An arginine on one helix of the target, a DUF982 domain-containing protein from an unclassified Chelativorans, lies where the charged and nonpolar parts of the binding site meet. The starting design, a helical minibinder of 89 residues, lays its first helix across this site. All structures and outcomes described here come from computation, and no binding has been measured.

Target sequence: MSIGSWNSPVSVHAGRHGSTRCLVGDTMRAAEILTSHWPSHAFRGPKYTAACRACRDVLVGDAAPEIARQAFIEAAEEADILAR

Starting design: MSEEELIEVIIEELVLIFLIKVKRVAKKYGDEDAFYFFRDVVKKAYEEFKKSASSSSSFPYSRFLSILRRRARRLNGRYRSLFRRIIAA

## Mutant 1: V9L

V9L, in the binder's first helix, ranks better than the starting design. Val9 rests against the target's Tyr48, and leucine keeps that contact while also reaching the target's Arg44. The longer nonpolar side chain probably covers this edge of the site more fully. The mutant becomes the working design.

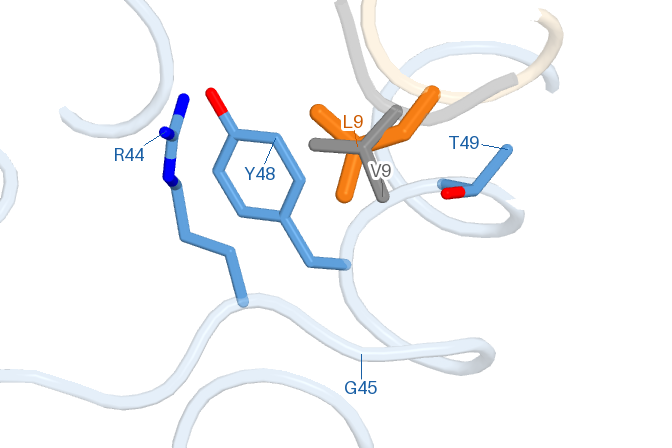
V9L near the target's Arg44, Tyr48 and Thr49, with the old side chain in gray, the new one in orange and target residues in blue. Throughout, dashed lines are the polar contacts of just the one model drawn; the text follows the consensus of the predictions, so the two can differ.

## Mutant 2: L16H

L16H comes out far behind in the prediction. Leu16, in the middle of the first helix, sits among the target's Ala31, Thr35, Cys52, Cys55 and Arg56. With histidine there, the binder cannot be placed on the target reliably. A rigid, polar ring presumably fits this largely nonpolar pocket poorly, and leucine stays.

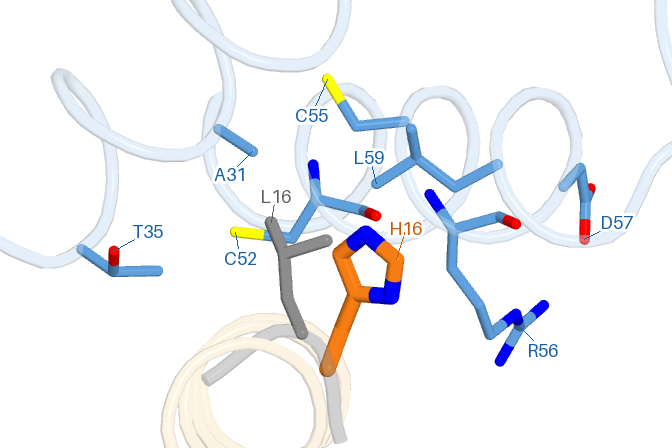
L16H laid onto the earlier design's pose, with the target's Ala31, Thr35, Cys52, Cys55 and Arg56.

## Mutant 3: K23H

With K23H, computed binding goes up sharply. Lys23, late in the first helix, has no lasting contact with the target, whereas histidine lies against the target's Met1, Ile3 and Met28 and hydrogen bonds to the Met1 backbone. A ring appears to suit this greasy patch better than a flexible, charged chain.

The binder also shifts. Its Phe35 meets Ile3 and its Glu8 meets Thr49, while Leu9 leaves Arg44 and Glu12 gives up Thr49 and its salt bridge to Arg53. The working design now carries V9L and K23H.

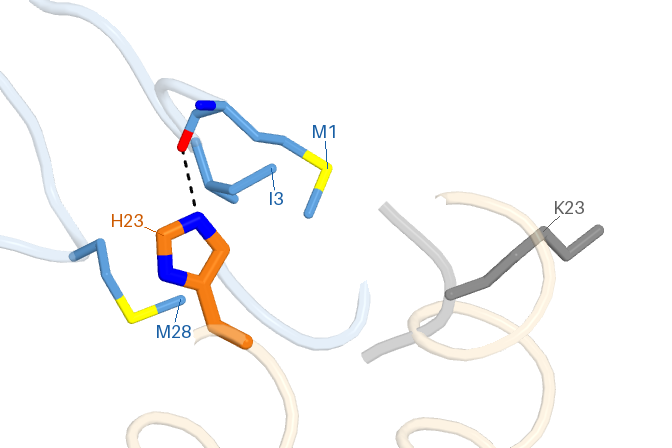
K23H with the old binder laid onto the new pose, beside the target's Met1, Ile3 and Met28.

## Mutant 4: Y46L

Y46L, in the second helix, ranks far worse than the working design. Tyr46 both leans on the target's Arg56 and hydrogen bonds to it, but leucine keeps only the packing. The binder's Leu19 also loses touch with Arg56 and Val60, and its Lys50 ends up near the like-charged Arg56. The tyrosine's ring and hydroxyl may hold the arginine in place, and the replacement is dropped.

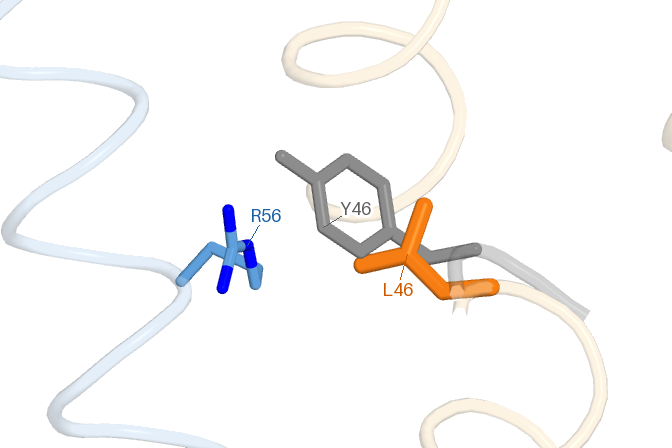
Y46L beside the target's Arg56.

## Mutant 5: E12R

E12R is expected to reduce affinity greatly. Glu12, on the first helix, packs against the target's Arg53 and forms a salt bridge with Arg56. The mutant yields no dependable bound arrangement, plausibly because it puts a positive charge between these arginines. Glutamate is retained.

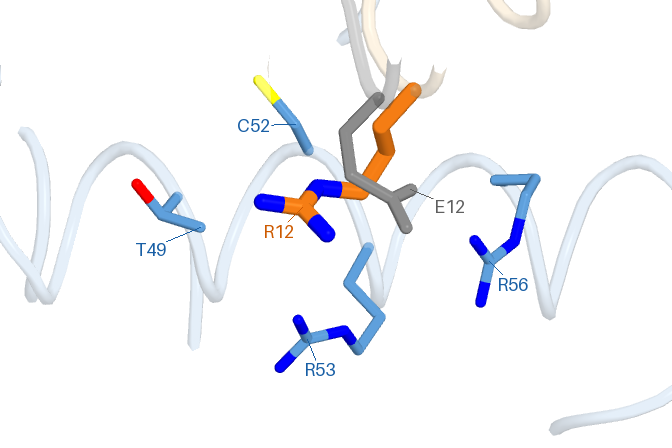
E12R with the target's Thr49, Cys52, Arg53 and Arg56.

## Mutant 6: E47R

E47R leaves computed binding about where it was. Glu47, on the second helix, makes no regular contact with the target. Arginine reaches the target's Asp62 to form a salt bridge, while the binder's Leu19 slips off Arg56. An ion pair at the rim may be worth little in competition with water, and the replacement is not adopted.

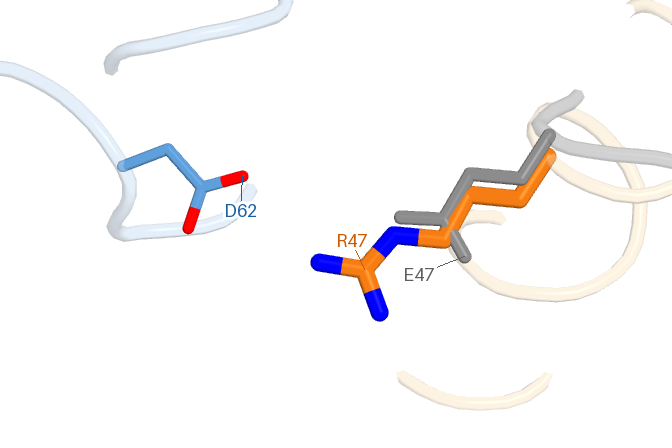
E47R beside the target's Asp62.

## Mutant 7: E13R

E13R ranks level with the working design. Glu13, on the first helix, forms a salt bridge with the target's Arg44 and both packs against and hydrogen bonds to Tyr48. Arginine preserves the Tyr48 contacts and adds a hydrogen bond to the target's Leu34 backbone, but brings like charge close to Arg44. Either these effects cancel or the salt bridge matters little. Glu13 remains.

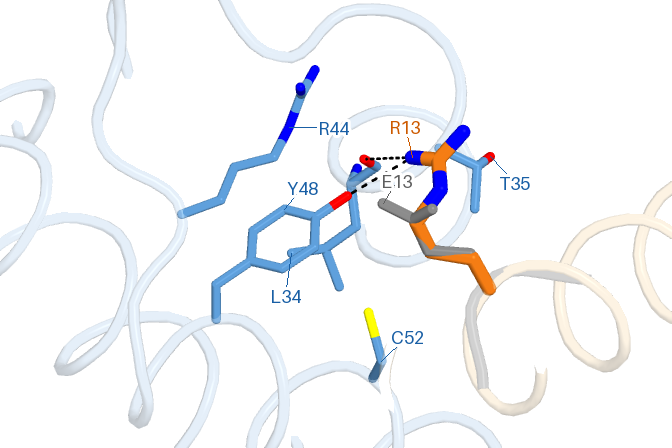
E13R with the target's Leu34, Arg44 and Tyr48.

## Mutant 8: K50Q

K50Q makes no real difference in silico. Neither lysine nor glutamine at this second-helix position engages the target consistently, so removing the charge probably costs and gains little. The working design is unchanged.

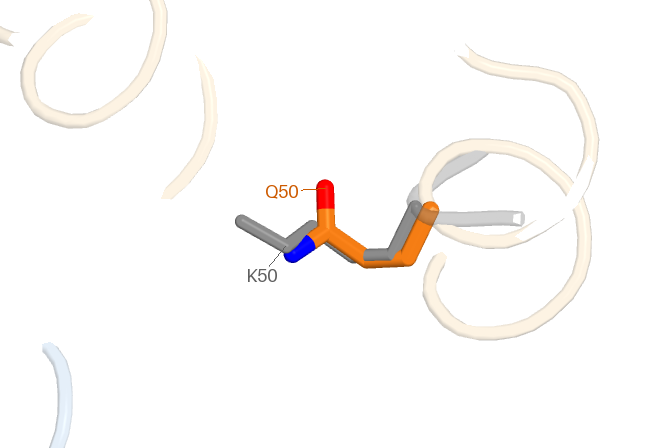
K50Q, with no target residue close enough to be drawn.

## Mutant 9: R39L

R39L underperforms in silico. Arg39, on the second helix, lies against the target's Val60 and donates a hydrogen bond to the Leu59 backbone. Leucine keeps the Val60 contact but has no donor in its side chain. Some first-helix contacts are gained, while the binder's Leu16 parts from Arg56 and its Phe35 from Ile3. Arginine may help anchor the second helix, and it is kept.

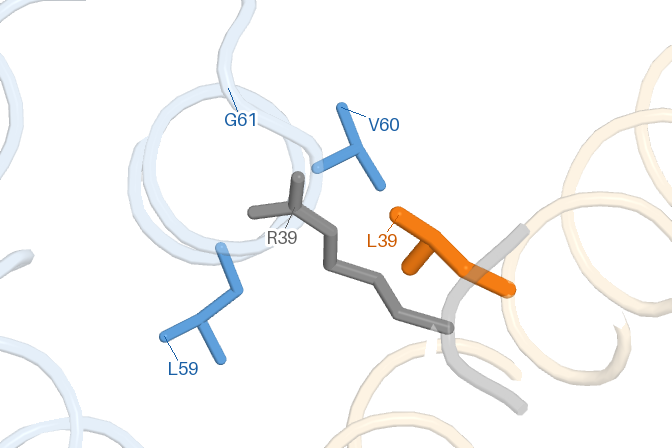
R39L with the target's Leu59, Val60 and Gly61.

## Mutant 10: E13N

The prediction scarcely moves with E13N. The shorter, neutral asparagine gives up Glu13's salt bridge to the target's Arg44 and its packing against Tyr48, yet still hydrogen bonds to that tyrosine. Together with E13R, this suggests that a negative charge is dispensable here. The replacement is not carried forward.

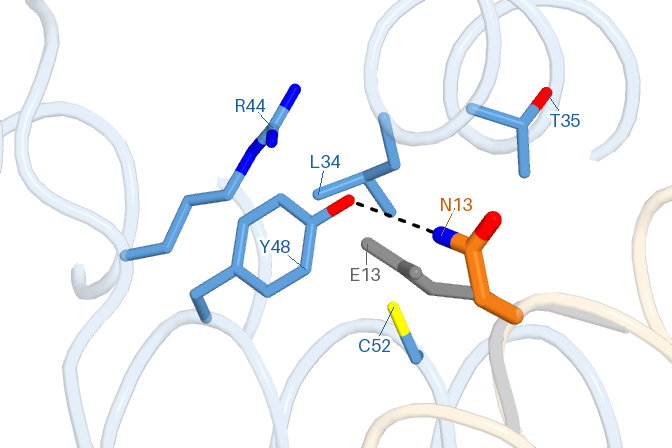
E13N near the target's Thr35, Arg44 and Tyr48.

## Mutant 11: E13G

E13G comes out behind the working design in the prediction. Glycine loses all of Glu13's contacts, and the binder's Leu9 also leaves Tyr48. The binder's salt bridge to Arg53 passes from Glu8 to Glu12. Glutamate, arginine and asparagine all hydrogen bond to the target's Tyr48, so that bond may be what counts, although glycine can also weaken a helix. Glutamate stays.

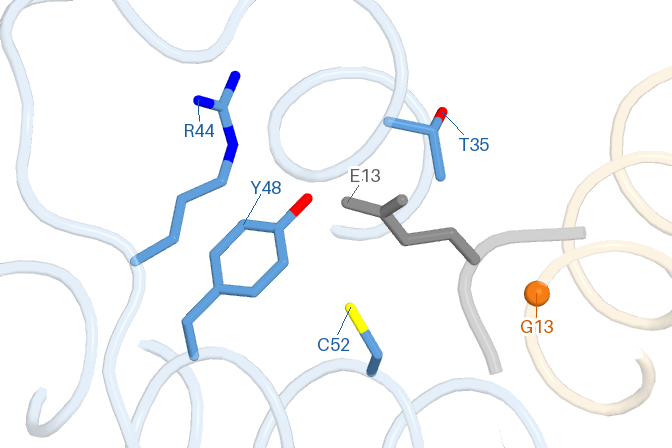
E13G with the target's Thr35, Arg44, Tyr48 and Cys52.

## Mutant 12: K43H

K43H performs about as well in silico as the working design. Lys43, on the second helix, touches the target's Val60 and pairs with Asp62, and histidine keeps only the Val60 contact. As with E47R, a salt bridge to Asp62 seems to count for little. The lysine is left in place.

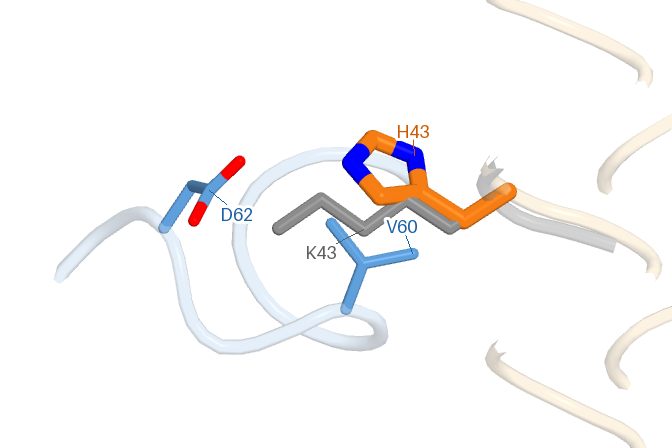
K43H beside the target's Val60 and Asp62.

## Mutant 13: H23F

H23F is expected to leave affinity roughly unchanged. Phenylalanine covers the target's Met1, Ile3 and Met28 as histidine does, without the hydrogen bond to the Met1 backbone. The earlier gain at this position therefore probably owes more to ring packing than to that bond. The working design keeps His23.

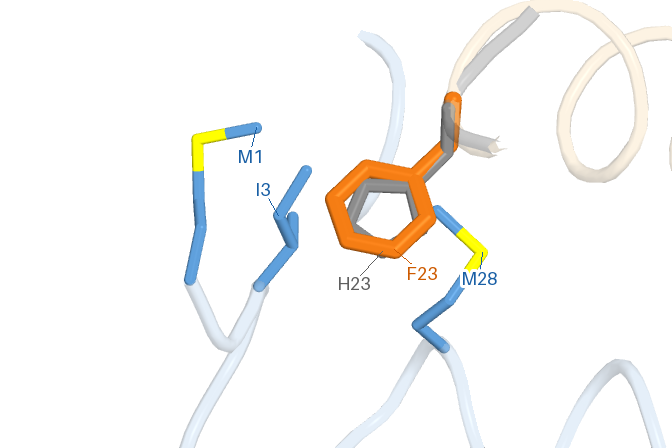
H23F with the target's Met1, Ile3 and Met28.

## Mutant 14: R39I

Computed binding goes down with R39I. Like leucine, isoleucine holds on to the target's Val60 but loses Arg39's hydrogen bond to the Leu59 backbone. The binder's Leu16 again leaves Arg56, and its Phe35 leaves Ile3. His23 now bonds to the Leu59 backbone instead, apparently without making up the loss. Nonpolar packing alone seems insufficient at position 39, so arginine remains.

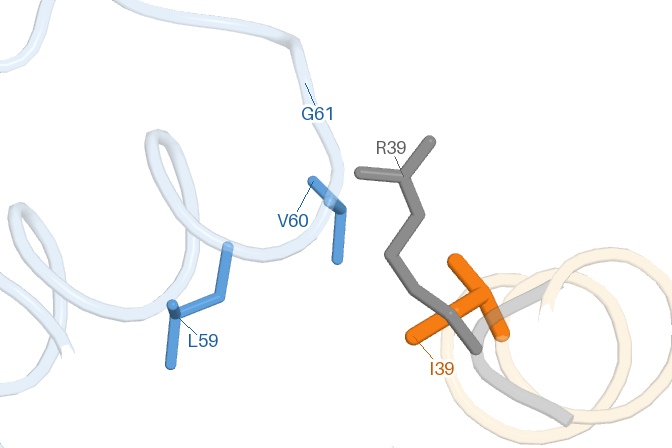
R39I near the target's Leu59, Val60 and Gly61.

## Mutant 15: L19V

L19V ranks worse than the working design. Leu19, on the first helix, spans the target's Arg56, Leu59 and Val60, and the shorter valine no longer reaches Arg56. The binder shifts, regaining some contacts through Leu9 and Glu12 but drawing His23 away from the target's Ile3 and Met28. Leucine's length may set the fit that lets the ring reach its patch, and valine is set aside.

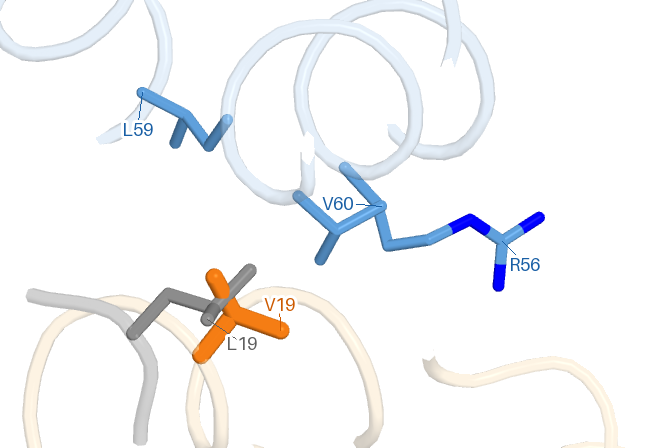
L19V with the target's Arg56, Leu59 and Val60.

## Mutant 16: Y46K

Y46K underperforms by a wide margin in silico. Lysine still lies against the target's Arg56, but it trades the tyrosine's hydrogen bond for a nearby like charge. The binder's Leu19 again loses Arg56 and Val60. Since uncharged leucine also ranks far worse, the missing ring and hydroxyl are a likelier common cause than repulsion. Tyr46 is retained.

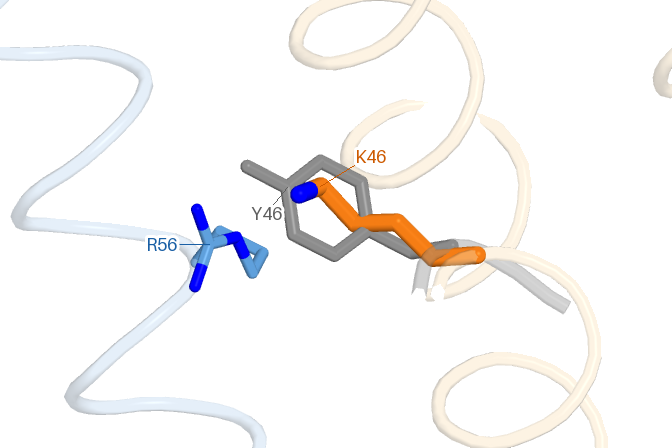
Y46K beside the target's Arg56.

## Mutant 17: E8L

E8L is expected to reduce affinity. Glu8, early in the first helix, rests on the target's Thr49 and Arg53 and forms a salt bridge with the latter. Leucine makes no persistent contact, the binder's Leu9 picks up Thr49, and Leu19 comes off Arg56. A nonpolar side chain may be poorly suited to this charged edge when nothing else pairs with Arg53. The replacement is dropped.

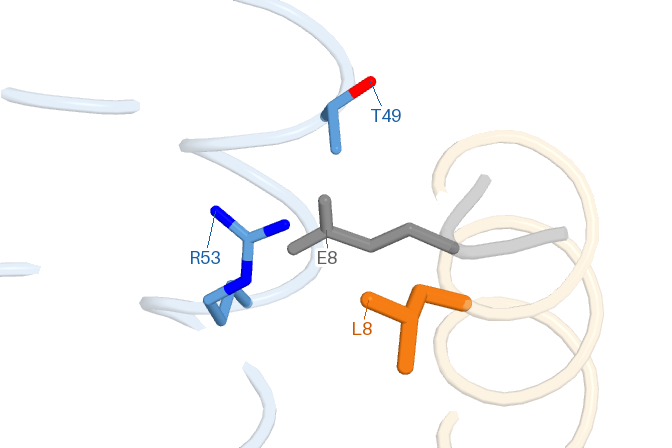
E8L with the target's Thr49 and Arg53.

## Mutant 18: L16M

With L16M, computed binding goes down steeply. Leucine's fit among the target's Ala31, Thr35, Cys52, Cys55 and Arg56 gives way to a complex too uncertain for contacts to be read. Methionine is nonpolar but unbranched and more flexible. Taken with L16H, this suggests that the pocket selects for leucine's shape as well as its chemistry, and Leu16 stays.

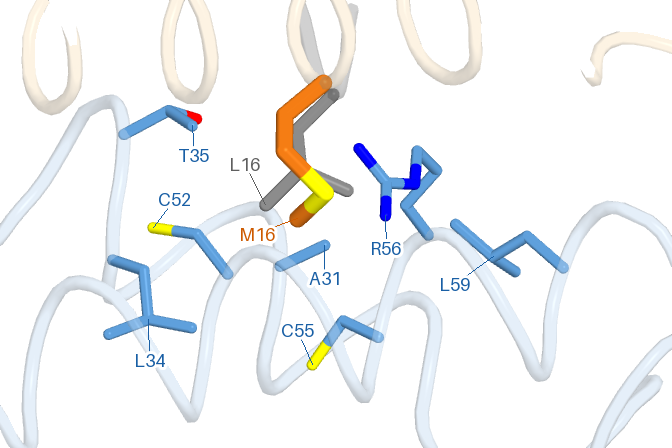
L16M among the target's Ala31, Thr35, Cys52, Cys55, Arg56 and Leu59.

## Mutant 19: E8G

E8G comes out about even in the prediction. Glycine loses Glu8's contacts with the target's Thr49 and Arg53, and the neighbouring changes mirror those of E8L, except that the binder's Glu12 now forms a salt bridge with Arg53. That handover may explain why glycine is tolerated and leucine is not. The working design is unchanged.

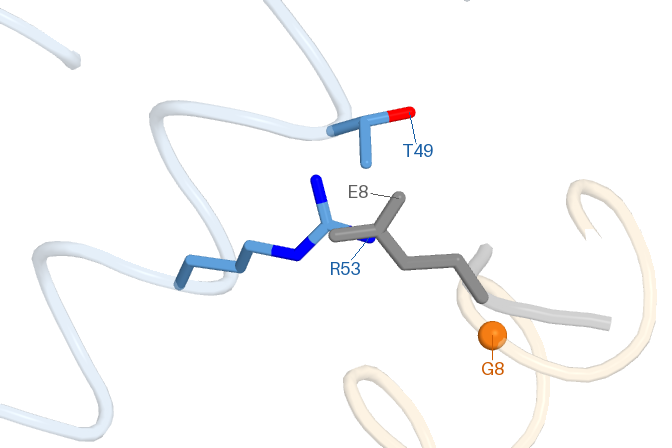
E8G near the target's Thr49 and Arg53.

## The final design

The best design overall carries V9L and K23H and ranks far better than the starting design, with a confidently predicted interface. K23H provides the larger step.

Final sequence: MSEEELIELIIEELVLIFLIKVHRVAKKYGDEDAFYFFRDVVKKAYEEFKKSASSSSSFPYSRFLSILRRRARRLNGRYRSLFRRIIAA

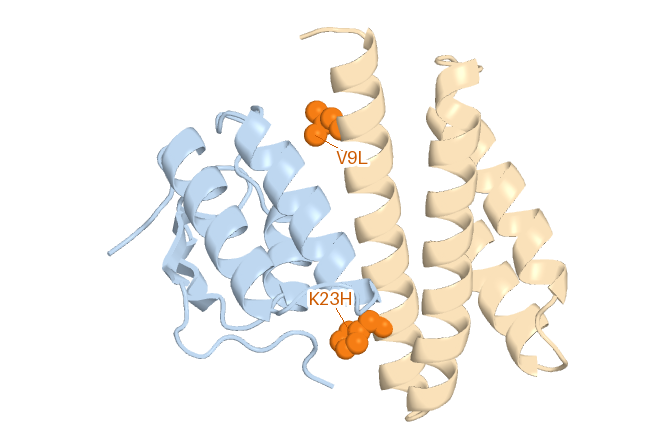
The whole final complex, with the target in pale blue, the binder in pale orange and the side chains changed by V9L and K23H as orange spheres.

## What the predictions favor

At the centre, the predictions favor Leu16 in the pocket lined by the target's Ala31, Thr35, Cys52 and Cys55, and Leu19 against Leu59 and Val60. The target's Arg56 is best met by the binder's acidic Glu12 and the ring and hydroxyl of Tyr46. Position 23 calls for a ring, histidine or phenylalanine, over the target's Met1, Ile3 and Met28. Around these, the preferred choices are leucine over valine at 9, a side chain that hydrogen bonds to the target's Tyr48 at 13, and arginine at 39 to reach the Leu59 backbone.

The changes to avoid are histidine or methionine at 16, a positive charge at 12, leucine or lysine at 46, a shorter side chain at 19, aliphatic residues at 39, glycine at 13 and leucine at 8. An acid paired with the target's Arg53 may help, whether from position 8 or 12. Salt bridges to Arg44 and Asp62, and the charge at binder position 50, make little difference to predicted binding.